Engineer: The target is a BRK domain-containing protein from Cyanophyceae: MTVVSIGVQGAYTWESYETNLQKLKDWLEQHPEYEVVGPPRRLFYNSPMTPESIKMSEVQIAIALNFPQSPLM

The starting nanobody, numbered sequentially along its chain, is: QVQLVESGGGLVQAGASLRLSCAASGSILSSSYQRMGWYRQAPGKQRELVAAITSRGGVTNYADSVKGRFTISRDRAKNMVYLQMNSLKPEDTAVYYCNFREIDTYGFDDSWGQGTQVTVSS

Analyst: All structures and effects here are computed, with each outcome judged from a predicted interface rather than measured.

Engineer: The first candidate is Y33→K + R101→W. The binder's Y33, in CDR1, rests against target K25, L28, E29 and V36. R101, in CDR3, forms a salt bridge with target E35 and hydrogen-bonds to the V36 backbone. Is this worth keeping for binding?

Analyst: No, predicted binding declines sharply, and no reliable pose emerges. Losing either the aromatic packing or the charge pair could be responsible. The starting design remains the template, our best so far.

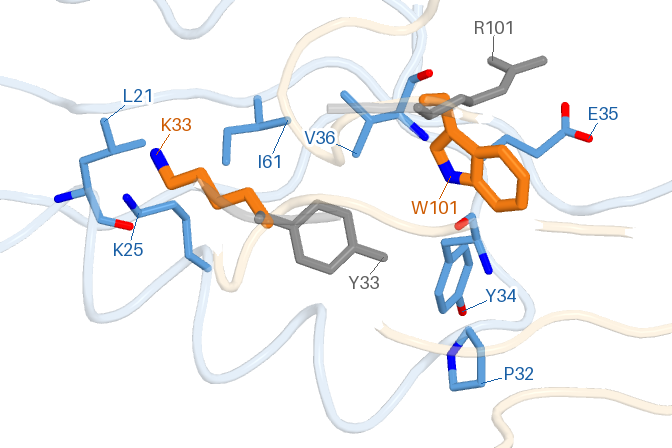
Y33→K + R101→W laid onto the earlier pose, with old side chains gray, new ones orange and target residues, including K25, E35 and V36, blue. Dashes in these pictures mark polar contacts in a single prediction; the discussion ignores those that don't recur across predictions.

Engineer: Next is G57→S + T105→Y. In CDR2, the G57 backbone bonds to target E29; in CDR3, T105 touches target W14 and Y17. Is the effect on affinity positive, negative or null?

Analyst: Positive, as predicted, and this becomes the template. S57 adds hydrogen bonds to target E29 and Q30. Y105 extends the packing to target E18 and L21, and its backbone bonds to Y17. A hydroxyl plausibly suits the polar site and a ring the broad helical surface, but their contributions can't be separated.

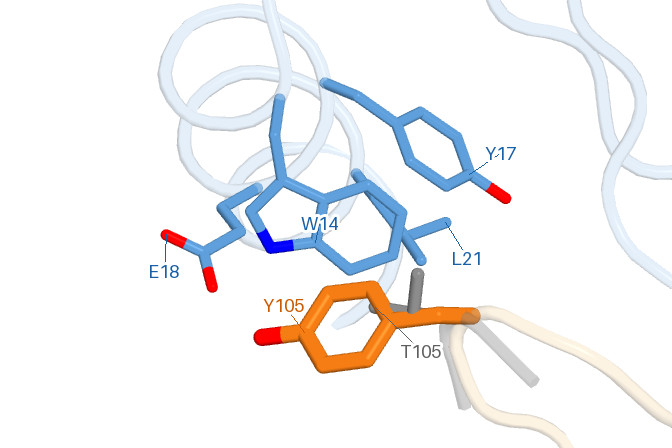
T105→Y beside target W14, Y17, E18 and L21.

Engineer: Rate Y33→R + Y106→H for affinity. Y33 covers the target's patch around L28 and V36, and CDR3's Y106 leans on target W14.

Analyst: Strongly negative, most likely, with no dependable pose. Arginine may fit poorly on that greasy patch beside target K25, though the histidine could also contribute.

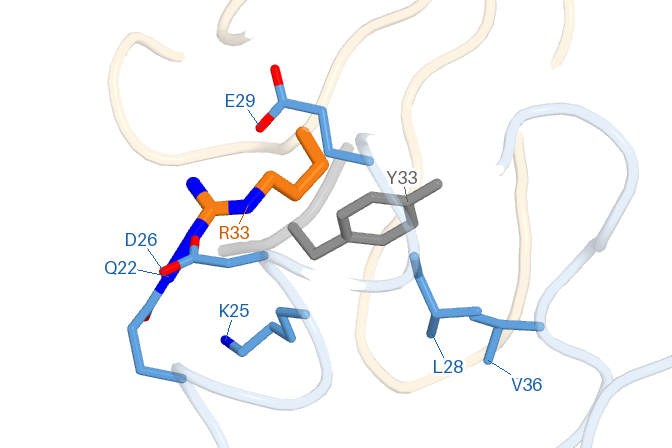
Y33→R with target K25, L28, E29 and V36.

Engineer: CDR1's S31 bonds to target K25 through its backbone. Give me a call on S31→T: keep, cut or indifferent?

Analyst: Indifferent; predicted binding is flat, so the template stands. Threonine makes the same bond, which probably needs little from the side chain.

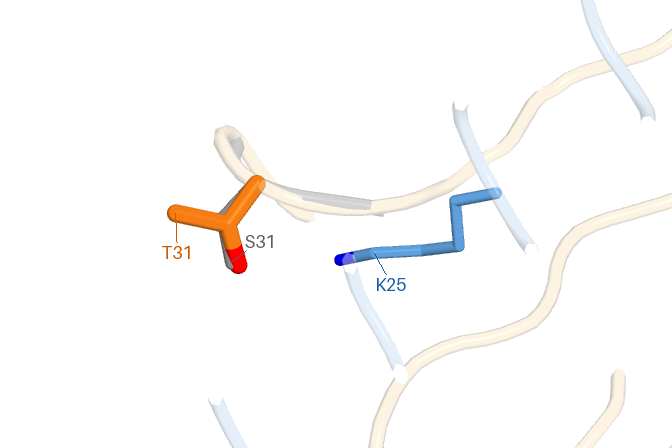
S31→T next to target K25.

Engineer: Predict the outcome of S31→T + Y33→I + T54→E + Y105→R. Besides the S31 and Y33 contacts, this involves CDR2's T54, which bonds to target E29 and touches P32, and Y105 on the target helix.

Analyst: Complex formation is predicted to be heavily disfavoured, and the binder finds no convincing placement. S31→T is neutral alone, so suspicion falls on the two lost rings and on an acid placed near target E29.

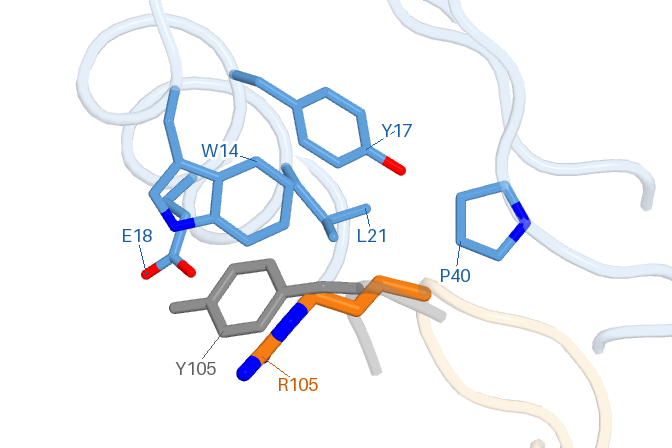
Y105→R with target W14, Y17, E18 and L21.

Engineer: G107, in CDR3, only grazes target P39 and P40. Would G107→T be worth adopting?

Analyst: Yes, predicted binding improves, and it joins the template. T107 still just grazes those prolines, but binder Y33 gains a hydrogen bond to the target's L28 backbone and R101 now packs against target V36. Threonine may steady the loop, an indirect effect.

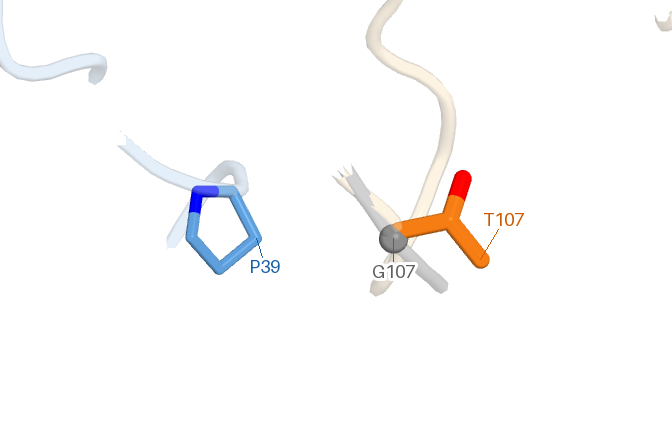
G107→T near target P39.

Engineer: Now Y33→D + T54→S + Y106→N + F108→S. Y33 sits by target L28, T54 by E29 and P32, and Y106 on W14 and Y17, while CDR3's F108 lies along target V36 through P39. Positive, negative or null?

Analyst: The prediction is very negative, without a trustworthy pose. Three aromatics become small polar residues, probably stripping away much of the hydrophobic contact, though no single replacement can be blamed.

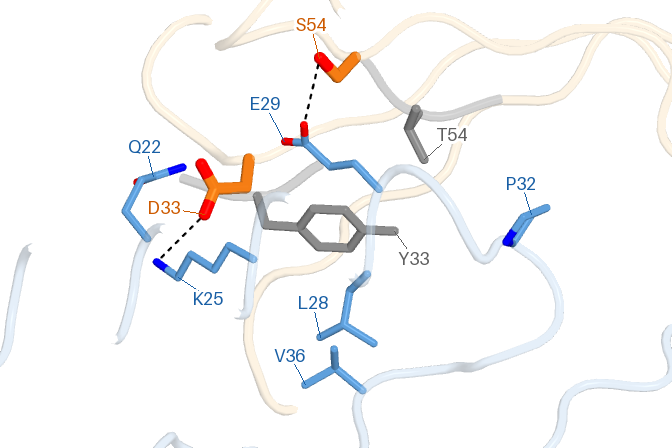
Y33→D + T54→S with target K25, L28, E29, P32 and V36.

Engineer: How would you rate S31→G + Q34→I? S31 has its backbone bond to target K25, and CDR1's Q34 brushes target E29.

Analyst: Null for affinity, most likely, so neither is carried forward. The K25 bond persists and I34 stays peripheral. Binder R35 picks up packing on target Y34 and E35, with no evident benefit.

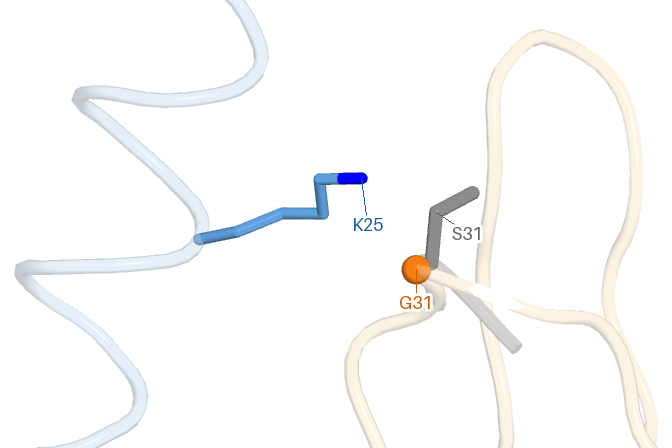
S31→G beside target K25.

Engineer: What's your call on R35→Q + T54→N? CDR1's R35 bonds to target N66 and the backbone of P32 and Y34. T54 bonds to both the side chain and backbone of target E29.

Analyst: Cut; predicted binding worsens. Q35 keeps the backbone bonds but loses N66, while N54 trades the E29 side chain for the L28 backbone. Binder S57 and V59 also let go of target Q30. Glutamine's shorter reach or a disturbed CDR2 fit could explain it.

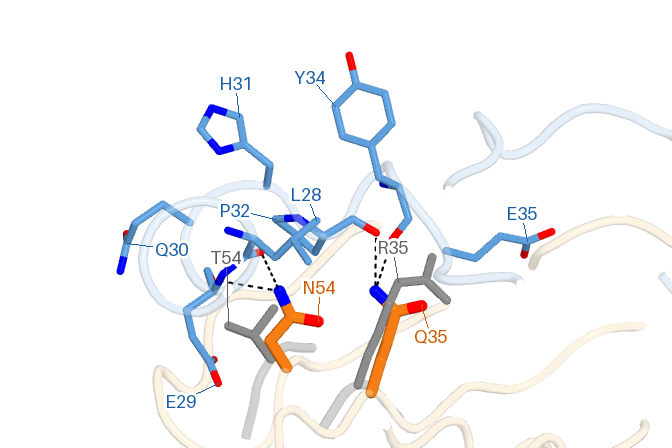
R35→Q + T54→N with target L28, E29, P32 and Y34.

Engineer: F108 lies across target V36, V37, G38 and P39. Predict what F108→D does to complex formation.

Analyst: It is predicted to be strongly disfavoured. D108 has no lasting contact and the pose shifts: binder Y33 leaves target L28 for Q22 and D26, and S31 loses K25. The ring seems to anchor CDR3 on a nonpolar stretch that offers a carboxylate little.

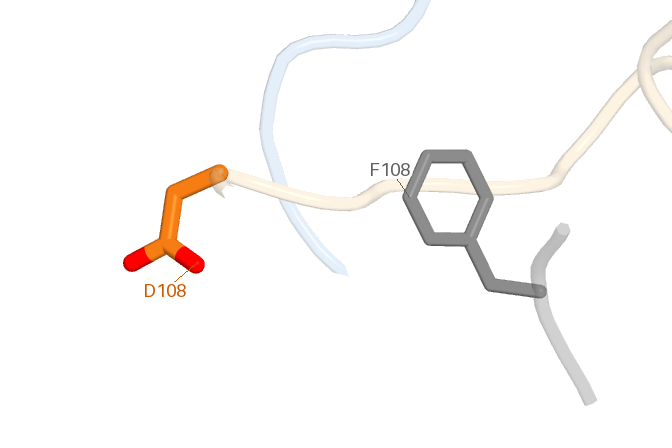
F108→D, with the old binder laid onto the new pose and no target residue close enough to draw.

Engineer: Would S31→G be worth keeping on its own, given serine's backbone bond to target K25?

Analyst: Not especially; modelled binding barely changes. The bond survives with no side chain at all, consistent with the threonine result.

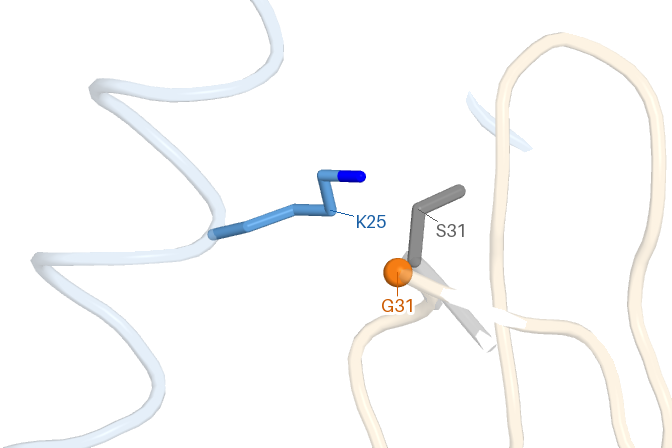
S31→G with target K25.

Engineer: Consider R35→Q + S57→I + N61→E + R101→F. R35 and CDR2's N61 both bond to target N66, and N61 touches P32 and E33. S57 bonds to target E29 and Q30, and R101 pairs with E35. Which way does affinity go?

Analyst: Far down in the prediction, with no credible pose. Removing two arginines and adding an acid probably suits this acidic surface badly, and isoleucine lacks serine's hydroxyl. The individual costs are unresolved.

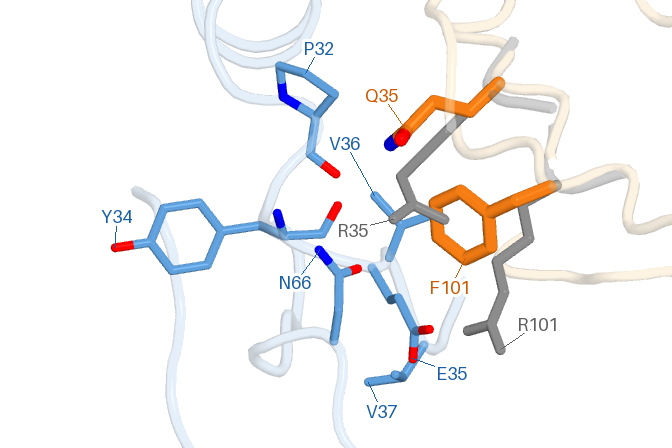
R35→Q + R101→F laid onto the earlier pose, with target P32, Y34, E35, V36 and N66.

Engineer: Rate S31→D + Q34→I + M36→Y + V59→A. S31 bonds to target K25, Q34 skims E29, CDR1's M36 has no regular contact, and CDR2's V59 touches target Q30 and P32.

Analyst: Positive for affinity, most likely, and all four enter the template. D31 keeps the backbone bond, A59 touches only P32, and I34 and Y36 make no consistent contact. Binder R35 exchanges its backbone bonds for a salt bridge with target E35, framework L49 reaches target F67, and Y33 loses its bond to L28. The binder may settle slightly differently, but no one replacement earns the credit.

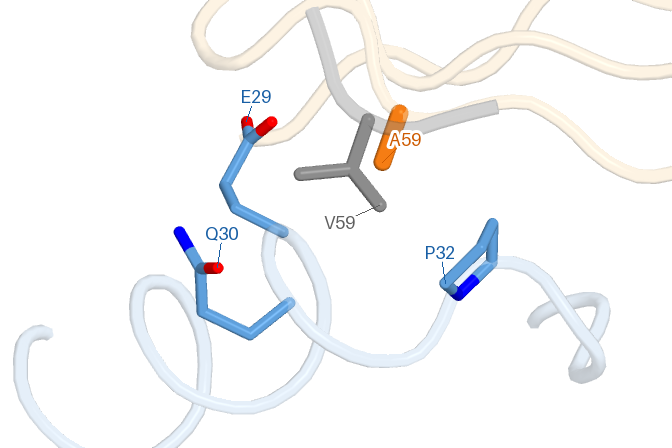
V59→A near target E29, Q30 and P32.

Engineer: T107 lightly touches target P39 and P40. Keep, cut or indifferent on T107→I?

Analyst: Cut; predicted binding worsens greatly. I107 is just as marginal, so its own contacts don't explain this. Elsewhere, binder R35 reverts from the E35 salt bridge to backbone bonds, and L49 and N61 lose target F67. Since threonine also beats glycine, a small polar branch may best support the loop's shape.

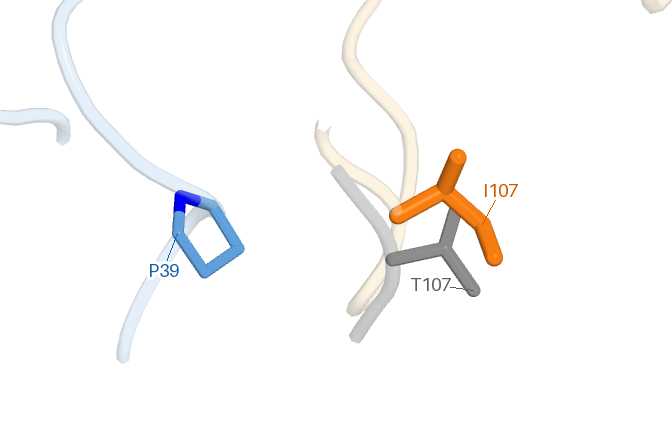
T107→I near target P39.

Engineer: CDR3's I103 nestles against target V36, P40 and I61. What do you predict for I103→V?

Analyst: It is predicted to leave complex formation essentially unaffected, and isoleucine stays. Valine loses I61 but holds V36 and P40, which apparently suffices.

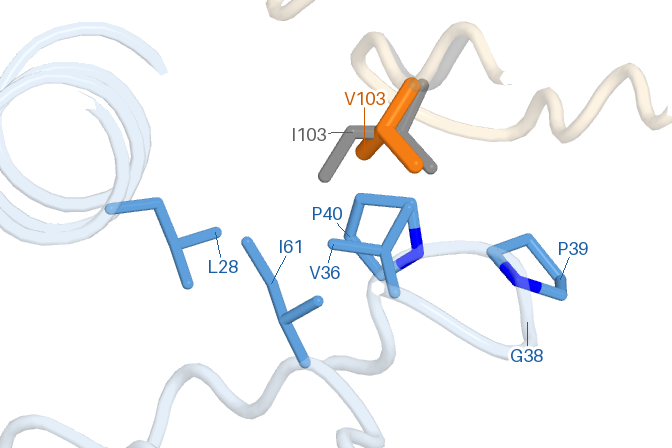
I103→V with target V36, P40 and I61.

Engineer: A59 touches target P32. Is A59→M worth adopting?

Analyst: Not especially; computed binding hardly moves. Methionine also reaches target Q30, but that contact seems to add little.

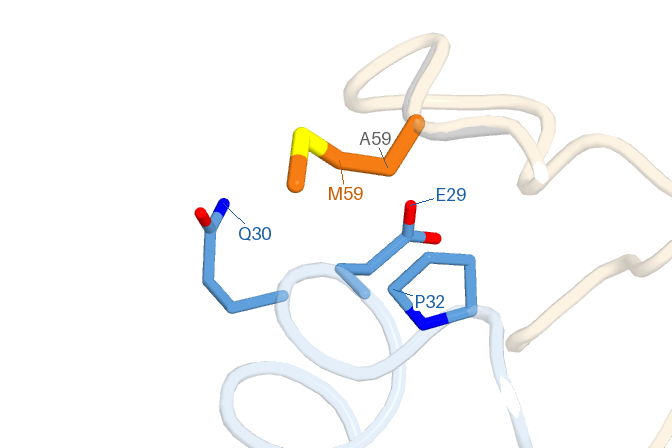
A59→M with target E29, Q30 and P32.

Engineer: CDR2's A52 sits just within reach of target N66. Is A52→H positive, negative or null?

Analyst: Negative by a wide margin, in the prediction. H52 bonds to target N66 and the P32 backbone, yet binder T54 loses P32 and its bond to the E29 backbone, and N61 loses target E33. The bulkier ring probably displaces its neighbours, so new hydrogen bonds need not mean a better fit.

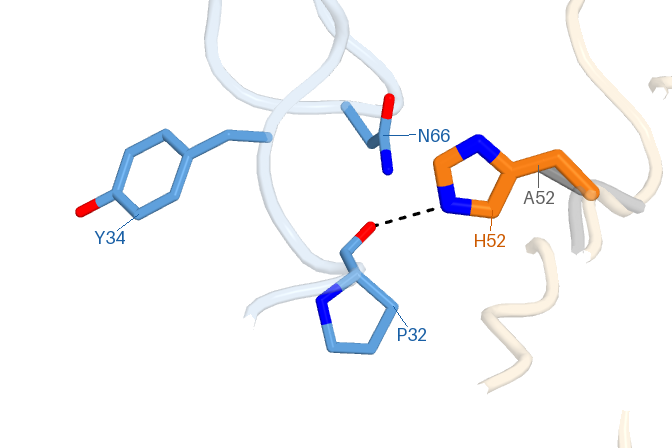
A52→H with target P32, Y34 and N66.

Engineer: Rate T60→S, where CDR2's threonine makes only glancing contact with target P32.

Analyst: Null for affinity, most likely, so threonine stays. Serine sits just as loosely, suggesting the methyl group matters little.

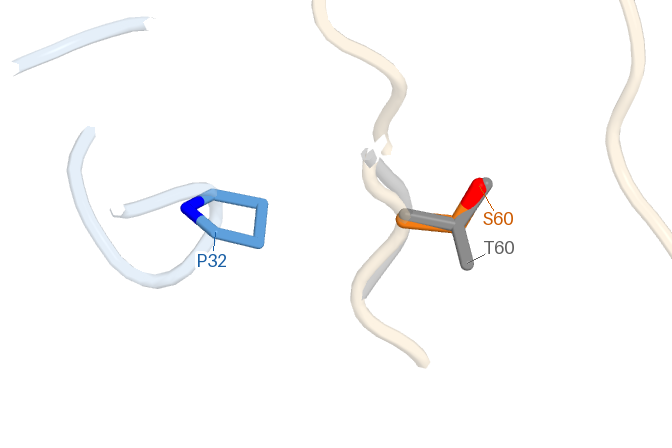
T60→S near target P32.

Engineer: Which design comes out best overall?

Analyst: The template carrying S31→D + Q34→I + M36→Y + G57→S + V59→A + T105→Y + G107→T. It has a confidently modelled interface and is predicted to bind far better than the start: QVQLVESGGGLVQAGASLRLSCAASGSILSDSYIRYGWYRQAPGKQRELVAAITSRSGATNYADSVKGRFTISRDRAKNMVYLQMNSLKPEDTAVYYCNFREIDYYTFDDSWGQGTQVTVSS

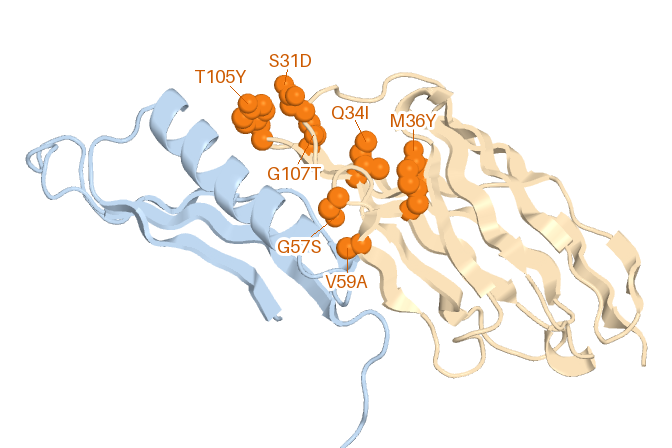
The final complex, with the target pale blue, the binder pale orange and side chains that differ from the start as orange spheres.

Engineer: What does this target want from a binder?

Analyst: The predictions favor aromatic and hydrophobic cover supported by complementary charges. On the binder, that means F108 along target V36 to P39, Y105 and Y106 on the W14 and Y17 helix, and isoleucine or valine at 103. Y33 over target L28 and V36 also looks important: every candidate replacing it loses its pose, though it never changes alone.

Binder R35 and R101 pair with target E35, while R56 and D104, both left unvaried, pair with target D26 and K25. Small hydroxyl side chains at binder 54 and 57 suit target E29, and threonine is preferred at 107. Positions 31, 59 and 60 appear tolerant. The predictions argue against histidine's bulk at 52, isoleucine at 107, an acid at 108, and combinations that strip out the interface's rings or arginines.